# Binding the strand edge and helix face of CesT

Our target was a Tir chaperone family protein, CesT, from Burkholderiales, possibly just one domain of it: MGTQKFASVLKEFSQLVGFEEFDALAKGAKLKIDDYVVSFIPGAGDDEDNLRVYVDLGPLVGDAAEGLRTLMELNFMLSAAGRLVVCTHPTTHNVFLIFRYALDQNASGQALLDTTLRSISELGYEVQTLAA

Our starting point was this 86-residue minibinder: DENMTIEQLIREIRRLIRMILETLEEMEENAGKENGVRPDPDDPDNSDDPEMGTYEVYAKSRLRYRLAALLARLARVTAALRRKLQ

Here is the predicted structure of the unmutated complex.
Amino acid sequence: MGTQKFASVLKEFSQLVGFEEFDALAKGAKLKIDDYVVSFIPGAGDDEDNLRVYVDLGPLVGDAAEGLRTLMELNFMLSAAGRLVVCTHPTTHNVFLIFRYALDQNASGQALLDTTLRSISELGYEVQTLAA
Amino acid sequence: DENMTIEQLIREIRRLIRMILETLEEMEENAGKENGVRPDPDDPDNSDDPEMGTYEVYAKSRLRYRLAALLARLARVTAALRRKLQ
Repeated sequence: MGTQKFASVLKEFSQLVGFEEFDALAKGAKLKIDDYVVSFIPGAGDDEDNLRVYVDLGPLVGDAAEGLRTLMELNFMLSAAGRLVVCTHPTTHNVFLIFRYALDQNASGQALLDTTLRSISELGYEVQTLAA
Repeated sequence: DENMTIEQLIREIRRLIRMILETLEEMEENAGKENGVRPDPDDPDNSDDPEMGTYEVYAKSRLRYRLAALLARLARVTAALRRKLQ
């Protein structure tokens, strides 16, 4: 199980952003960056060498059918990378971006921060404007 | 972008330029600001349990990534407009 690497990466991440309750982040505390809510979940079983980043991007704006079609098409294009899923939450119907971050020898809190912020900046804006 | 009309593309370019300028202004205003986290003032949840909380984050690099993404989209929309004008 990659629990020790998960904890160390999140501790480094917490220190970089100034979050003093780093155990809480590992247990599901949420970070709001702009209007996006981010949480980190450790992988389990066959996925234990990864952590998953859940980004709540909020509701689709505009026509739901057109927005969902666009999300499915975006998901098809993202499938080439194999690391990202765009979907809707079954209860809130909010759009989520879910990606895995490998907990390998190159993993760090800085790299996790950079990847998370890059993903939010590149995809969050695009998803929010798709239905407009 | 290929499904947008010329008028829609022009509006999107104008919108993107405005957002880029706003991002540059925010970068200038926050040039000396350190990374930080605070309890989300909009979260009605009890902040005494940190595991249940939502926390607002400022990270210095966020604005850099936002600017890069806006510039990339501006380039794509401009290219789409150029193709429709041919």

Let's get our bearings at the site. On one side, the binder's strands lay against the target's Val17 to Phe19 and paired with its strand at Lys30 and Lys32. On the other, two binder helices met a target helix bearing Asp114, Leu117, Ser121 and Tyr125. Keep in mind that every structure and every change in binding here came from a computational model, and none was measured.

## The strands and their surroundings

We began with E51A, which seemed in the model to enhance affinity. The binder's Glu51, in the loop before its second strand, had touched the target's Ala24 and Lys27 and formed a salt bridge with that lysine. Alanine kept only the packing on Lys27, but its backbone hydrogen-bonded to that of the target's Ala29. Perhaps the small side chain let the loop settle closer, which was worth more than the ion pair. E51A was carried forward.

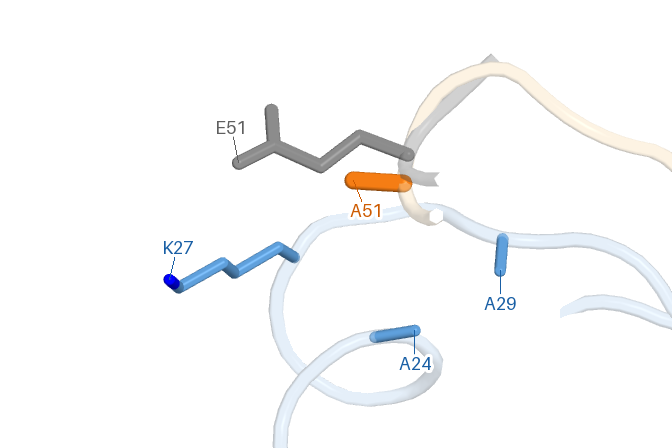
E51A beside the target's Ala24, Lys27 and Ala29, with the old side chain gray, the new one orange and target residues blue. Here and below, any dashes link polar atoms that lie close in one sampled model; the text follows the consensus of the predictions, so the two can differ.

For S61K, the computed result was roughly unaltered binding. Ser61, in the binder's second helix, had only grazed the target's Leu117, whereas lysine reached Asp114 and made a salt bridge. Surface ion pairs often barely repay the cost of shedding water, which may be why we saw no gain. Serine stayed.

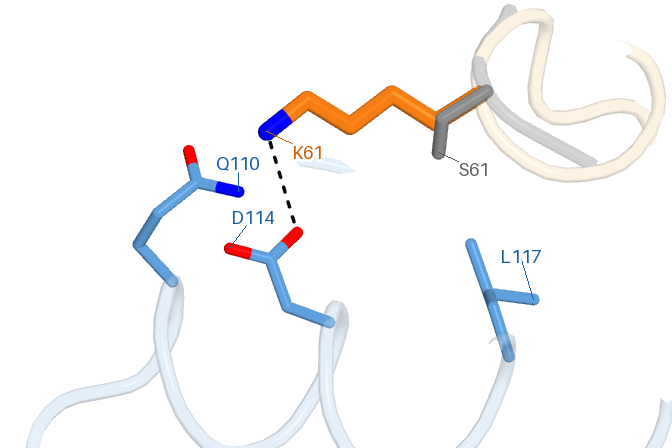
S61K with the target's Gln110, Asp114 and Leu117.

Predicted binding by the V37A variant surpassed that of the running best. In the binder's first strand, valine had rested on the target's Val17 and Phe19, and alanine touched only Phe19. The binder's Glu26 also came near the target's Asp34, a meeting of like charges. These contacts don't explain the gain, though less bulk may have eased the fit. V37A joined E51A in the running best.

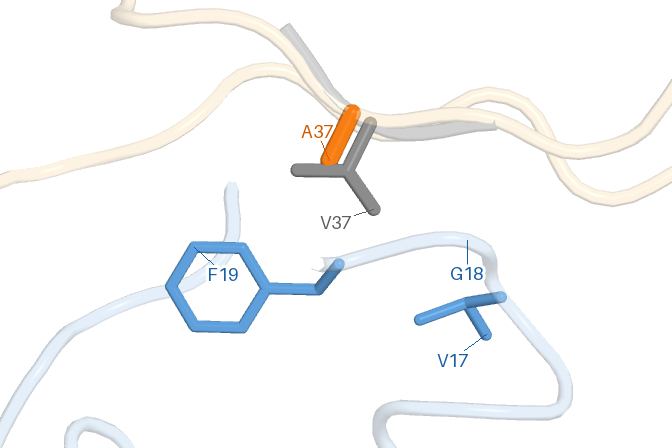
V37A with the target's Val17, Gly18 and Phe19.

## The second helix and the first strand

In silico, R73F lowered affinity sharply. In the running best, the binder's Arg73 lay against the target's Tyr125, and in the starting design it had also paired with Glu126. You might expect a phenyl ring to suit a tyrosine neighbor, but the model could no longer place the binder reliably. A flexible, positive side chain may fit better beside that glutamate.

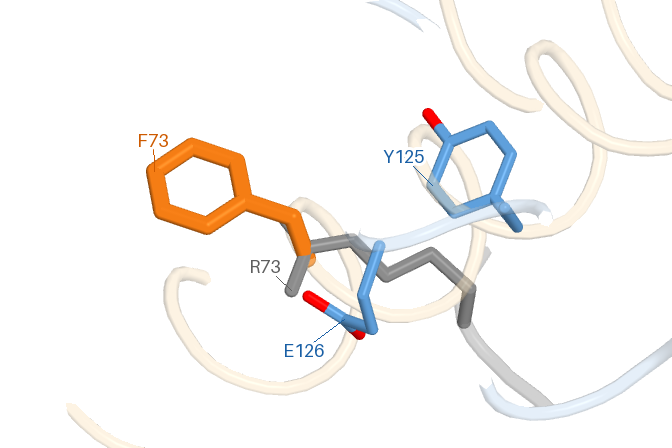
R73F laid onto the earlier design's pose, with the target's Tyr125 and Glu126.

Carrying A37R/R73T, the binder was predicted to be far weaker than the running best. A long, charged side chain replaced the alanine on the target's Phe19, and a short one replaced the arginine on Tyr125. No trustworthy complex emerged, and either replacement, or both, could have been responsible.

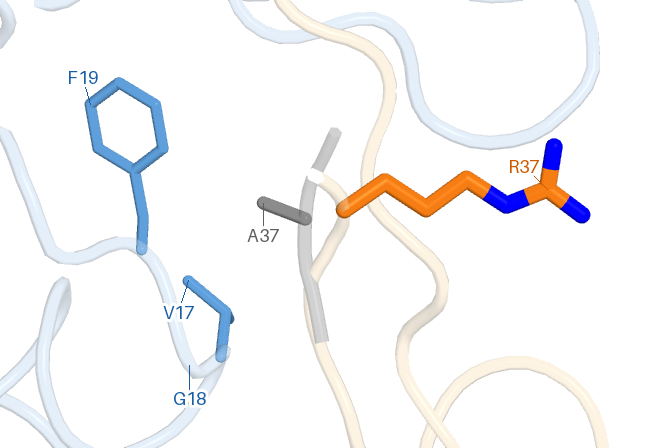
The A37R replacement with the target's Val17, Gly18 and Phe19.

As a result of A37Y/R73K, modelled affinity decreased. Lysine still lay on the target's Tyr125, and the new tyrosine touched both Phe19 and Glu20. The binder's Ala59 gained contact with Val17, but its Gly36 lost the backbone hydrogen bond to that residue, and its Pro50 and Val57 left the target's Glu21 and Ile33, respectively. That could reflect a bulky ring displacing the strands, though we couldn't separate the two replacements. We kept Ala37 and Arg73.

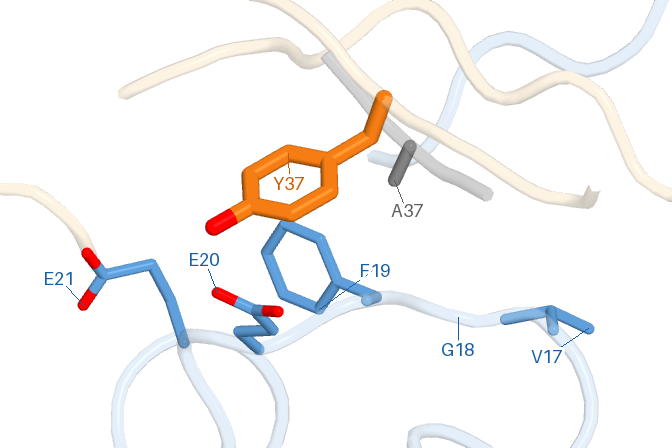
The A37Y replacement with the target's stretch from Val17 to Glu21.

Y65D seemed to diminish predicted affinity drastically. Tyr65, in the binder's second helix, had spread across the target's Asp114, Leu117 and Arg118 while hydrogen-bonding to Asp114. With aspartate, the model found no convincing arrangement. Presumably, losing that broad surface and putting a negative charge near Asp114 were both costly.

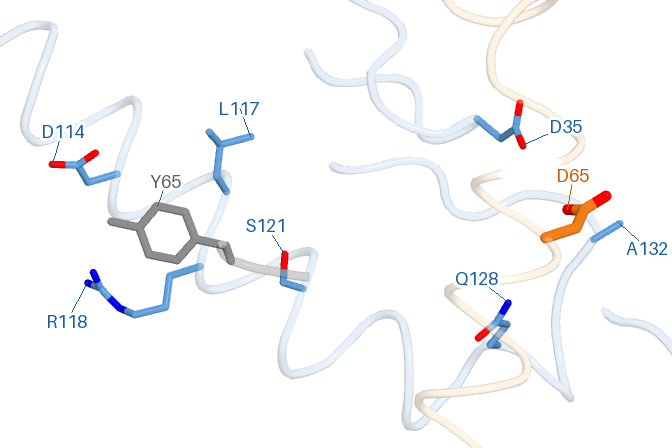
Y65D laid onto the earlier design's pose, with target residues including Asp114, Leu117, Arg118 and Ser121.

## Around the target's Val17 and strand edge

For L16F/A59V, we computed tighter binding. In the binder's first helix, Leu16 had touched the target's Tyr125, while phenylalanine made no lasting contact with the target. In the loop after the second strand, Ala59 had only brushed the target's Leu117, while valine packed against Val17. The binder's Arg73 also gained a hydrogen bond to the backbone of the target's Glu122, and its Leu70 came off Tyr125. The new hydrophobic contact is a plausible explanation, but neither replacement was tested alone. Both were carried forward.

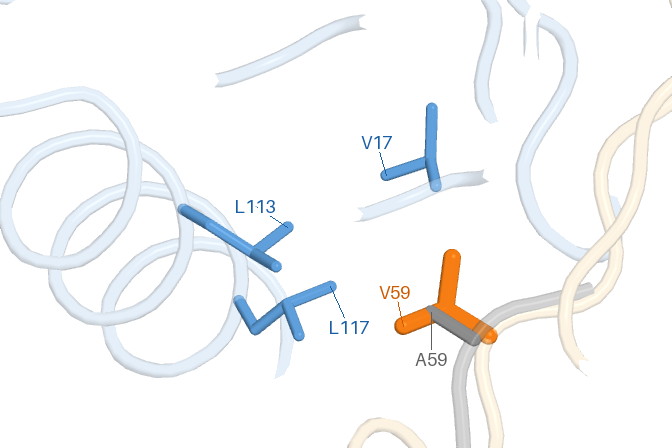
The A59V replacement with the target's Val17, Leu113 and Leu117.

Predicted binding by the N35V variant trailed far behind that of the running best. Asn35, in the loop before the binder's first strand, had packed on the target's Val17 and hydrogen-bonded to the backbone of its Leu16. Valine kept the packing but had no amide to make that bond, which probably mattered. Farther off, the binder's Arg66 took over from Arg15 on the target's Tyr125, and its Glu26 drew away from Asp34.

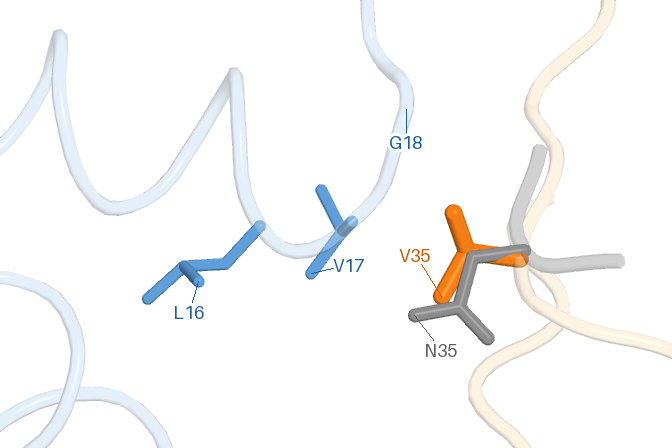
N35V with the target's Leu16, Val17 and Gly18.

In silico, G53R left affinity about where it was. This position in the binder's second strand bonded to the target's Lys30 through the backbone, and arginine did the same without adding a side-chain contact. The binder's Asp42 lost its salt bridge to the target's Lys32, and its Pro50 left Glu21, apparently at little cost. Glycine stayed.

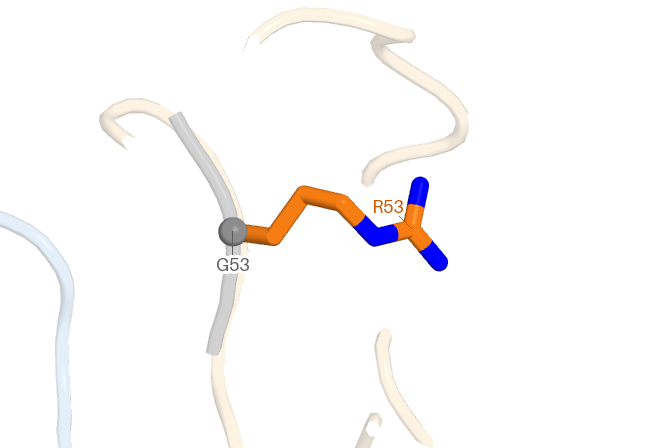
G53R, with no target residue close enough to be drawn.

Carrying N35P, the binder was probably weaker than the running best, according to the model. Like valine, proline preserved the packing on the target's Val17 and gave up the hydrogen bond to Leu16. The penalty was smaller this time, for reasons the contacts didn't reveal, but both candidates pointed to the value of asparagine's amide.

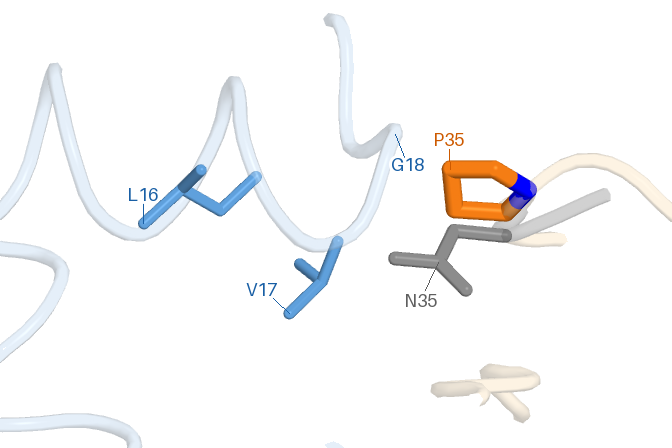
N35P with the target's Leu16, Val17 and Gly18.

As a result of Y55R, predicted affinity fell. Tyr55, in the binder's second strand, had covered the target's Phe19 and Ala29. Arginine retained Phe19 and the backbone bonds to Lys30 and Lys32, but traded Ala29 for a salt bridge with Glu21. The binder's Ala37 gained a backbone bond to the target's Gly18, and its Thr54 packed on the target's Lys32 and Val37. Meanwhile, the binder's Asp40 and Asp42 both let go of Lys32, and its Pro50 left Glu21. The ring seems to have suited this nonpolar patch better than a charged chain did.

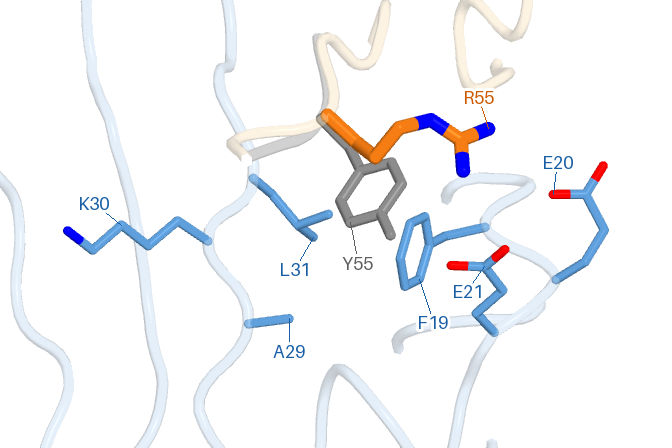
Y55R with target residues including Phe19, Glu21, Ala29 and Lys30.

## Across the helices and the second strand

S61T seemed, in the prediction, to diminish affinity severely. Serine had scarcely reached the target's Leu117, yet with threonine the model couldn't settle on a bound position. So slight a contact doesn't explain that. Since the longer lysine was tolerated, I would suspect threonine's branching next to the backbone, which is awkward in a helix.

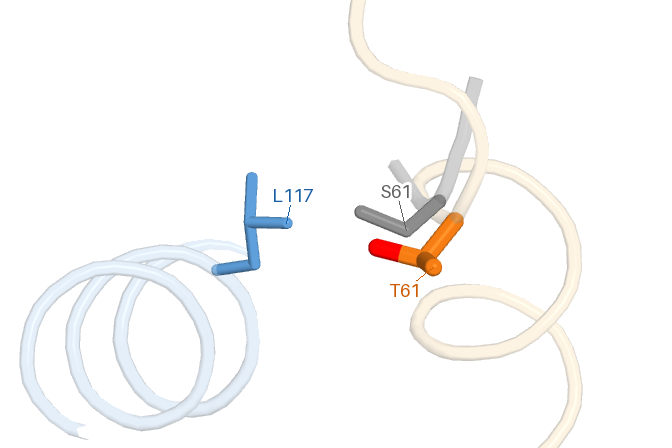
S61T with the target's Leu117.

The computation for Y55W gave much weaker binding. Tyrosine's contacts with the target's Phe19 and Ala29 gave way to a complex too uncertain to interpret. Being aromatic was evidently not enough, and the larger indole may not have fitted beside the paired strands.

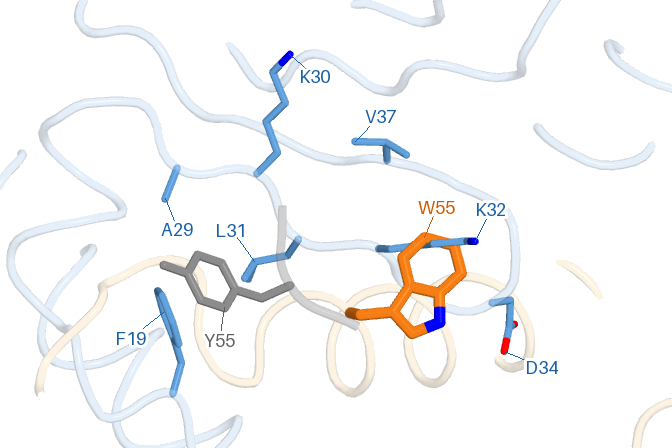
Y55W laid onto the earlier design's pose, with target residues including Phe19, Ala29, Lys30 and Lys32.

Modelled binding by the Y65L variant fell short of the running best. Leucine held on to the target's Leu117 but lost tyrosine's packing on Asp114 and Arg118, along with the hydrogen bond to Asp114. Set beside the larger loss with aspartate, this suggested that a hydrophobic side chain did part of the job, and that tyrosine's reach and hydroxyl did more.

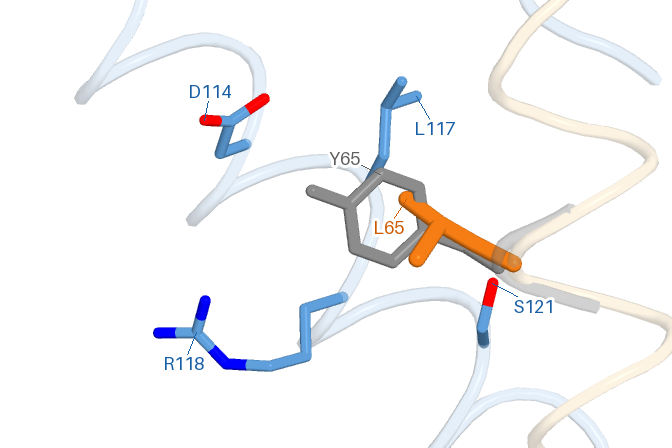
Y65L with the target's Asp114, Leu117, Arg118 and Ser121.

In silico, A51I lowered affinity. Isoleucine touched the target's Ala24 as well as Lys27, much as the original glutamate had, and it too lacked the backbone bond to Ala29. The binder's Asp42 also lost its salt bridge to the target's Lys32. Both larger residues thus supported the idea that this loop needed to lie close.

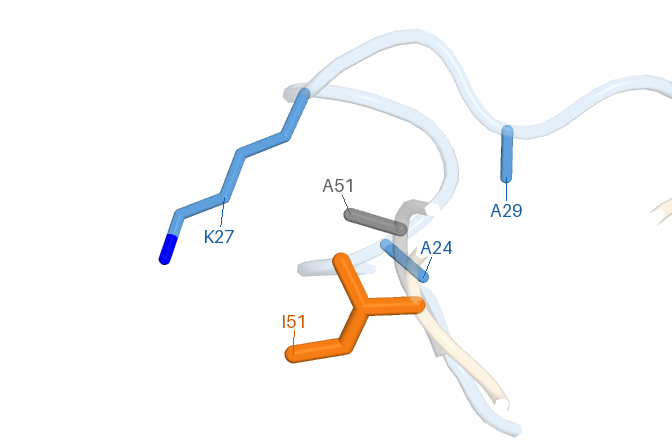
A51I with the target's Ala24, Lys27 and Ala29.

Carrying R15F, the binder was predicted to be stronger than the running best. Arg15, in its first helix, had packed against and hydrogen-bonded to the target's Tyr125. Phenylalanine made no persistent contact with the target, and the binder's Met19 left Tyr125 too. The contacts therefore didn't account for the improvement. We kept R15F.

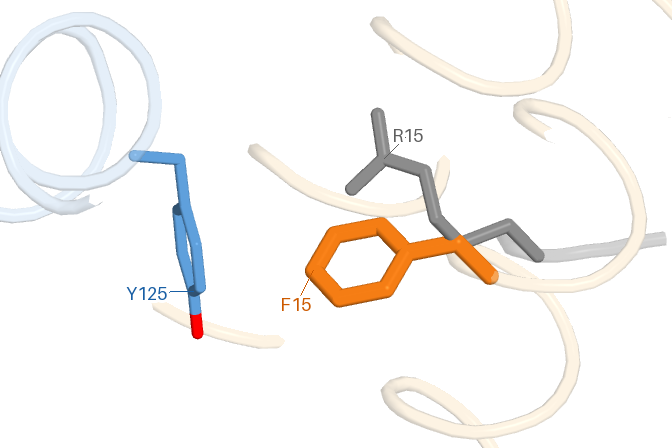
R15F with the target's Tyr125.

## What this target wants

The best design overall carried R15F/L16F/V37A/E51A/A59V. Its predicted binding was far better than the starting design's, and its interface was modelled with confidence.

Here is its sequence: DENMTIEQLIREIRFFIRMILETLEEMEENAGKENGARPDPDDPDNSDDPAMGTYEVYVKSRLRYRLAALLARLARVTAALRRKLQ

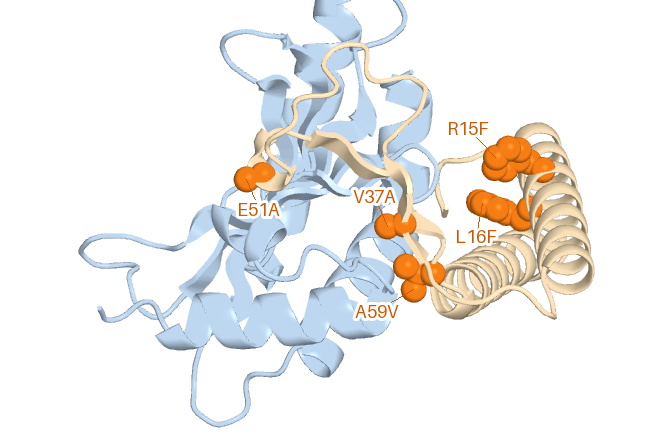
The whole final complex, with the target pale blue, the binder pale orange and side chains that differ from the start as orange spheres.

So what should you take away? Along the strands, the predictions favored backbone pairing, from the binder's Gly36 to the target's Val17 and from its Ala51, Gly53, Tyr55 and Val57 to the target's Ala29, Lys30 and Lys32. They favored small side chains at binder positions 37 and 51, an amide at 35 to reach the backbone of the target's Leu16, and tyrosine at 55 over Phe19 and Ala29. The binder's Val59 added hydrophobic packing on the target's Val17 and Leu113, though it was only tested together with Phe16.

On the helix face, the predictions favored Tyr65 across the target's Asp114, Leu117 and Arg118, and Arg73, which ended up paired with Glu126. The binder's Arg62 and Arg66 formed salt bridges with the target's Asp34 but were never varied. Phenylalanine was preferred to arginine at binder position 15, even without a steady target contact.

The predictions argued against removing the hydrogen-bonding side chains at binder positions 35 and 65, and against isoleucine at 51, arginine or tryptophan at 55, threonine at 61 and phenylalanine at 73. Nor did they reward salt bridges for their own sake: new ones at 55 and 61 brought no net gain, and the design improved when it gave up the one at 51.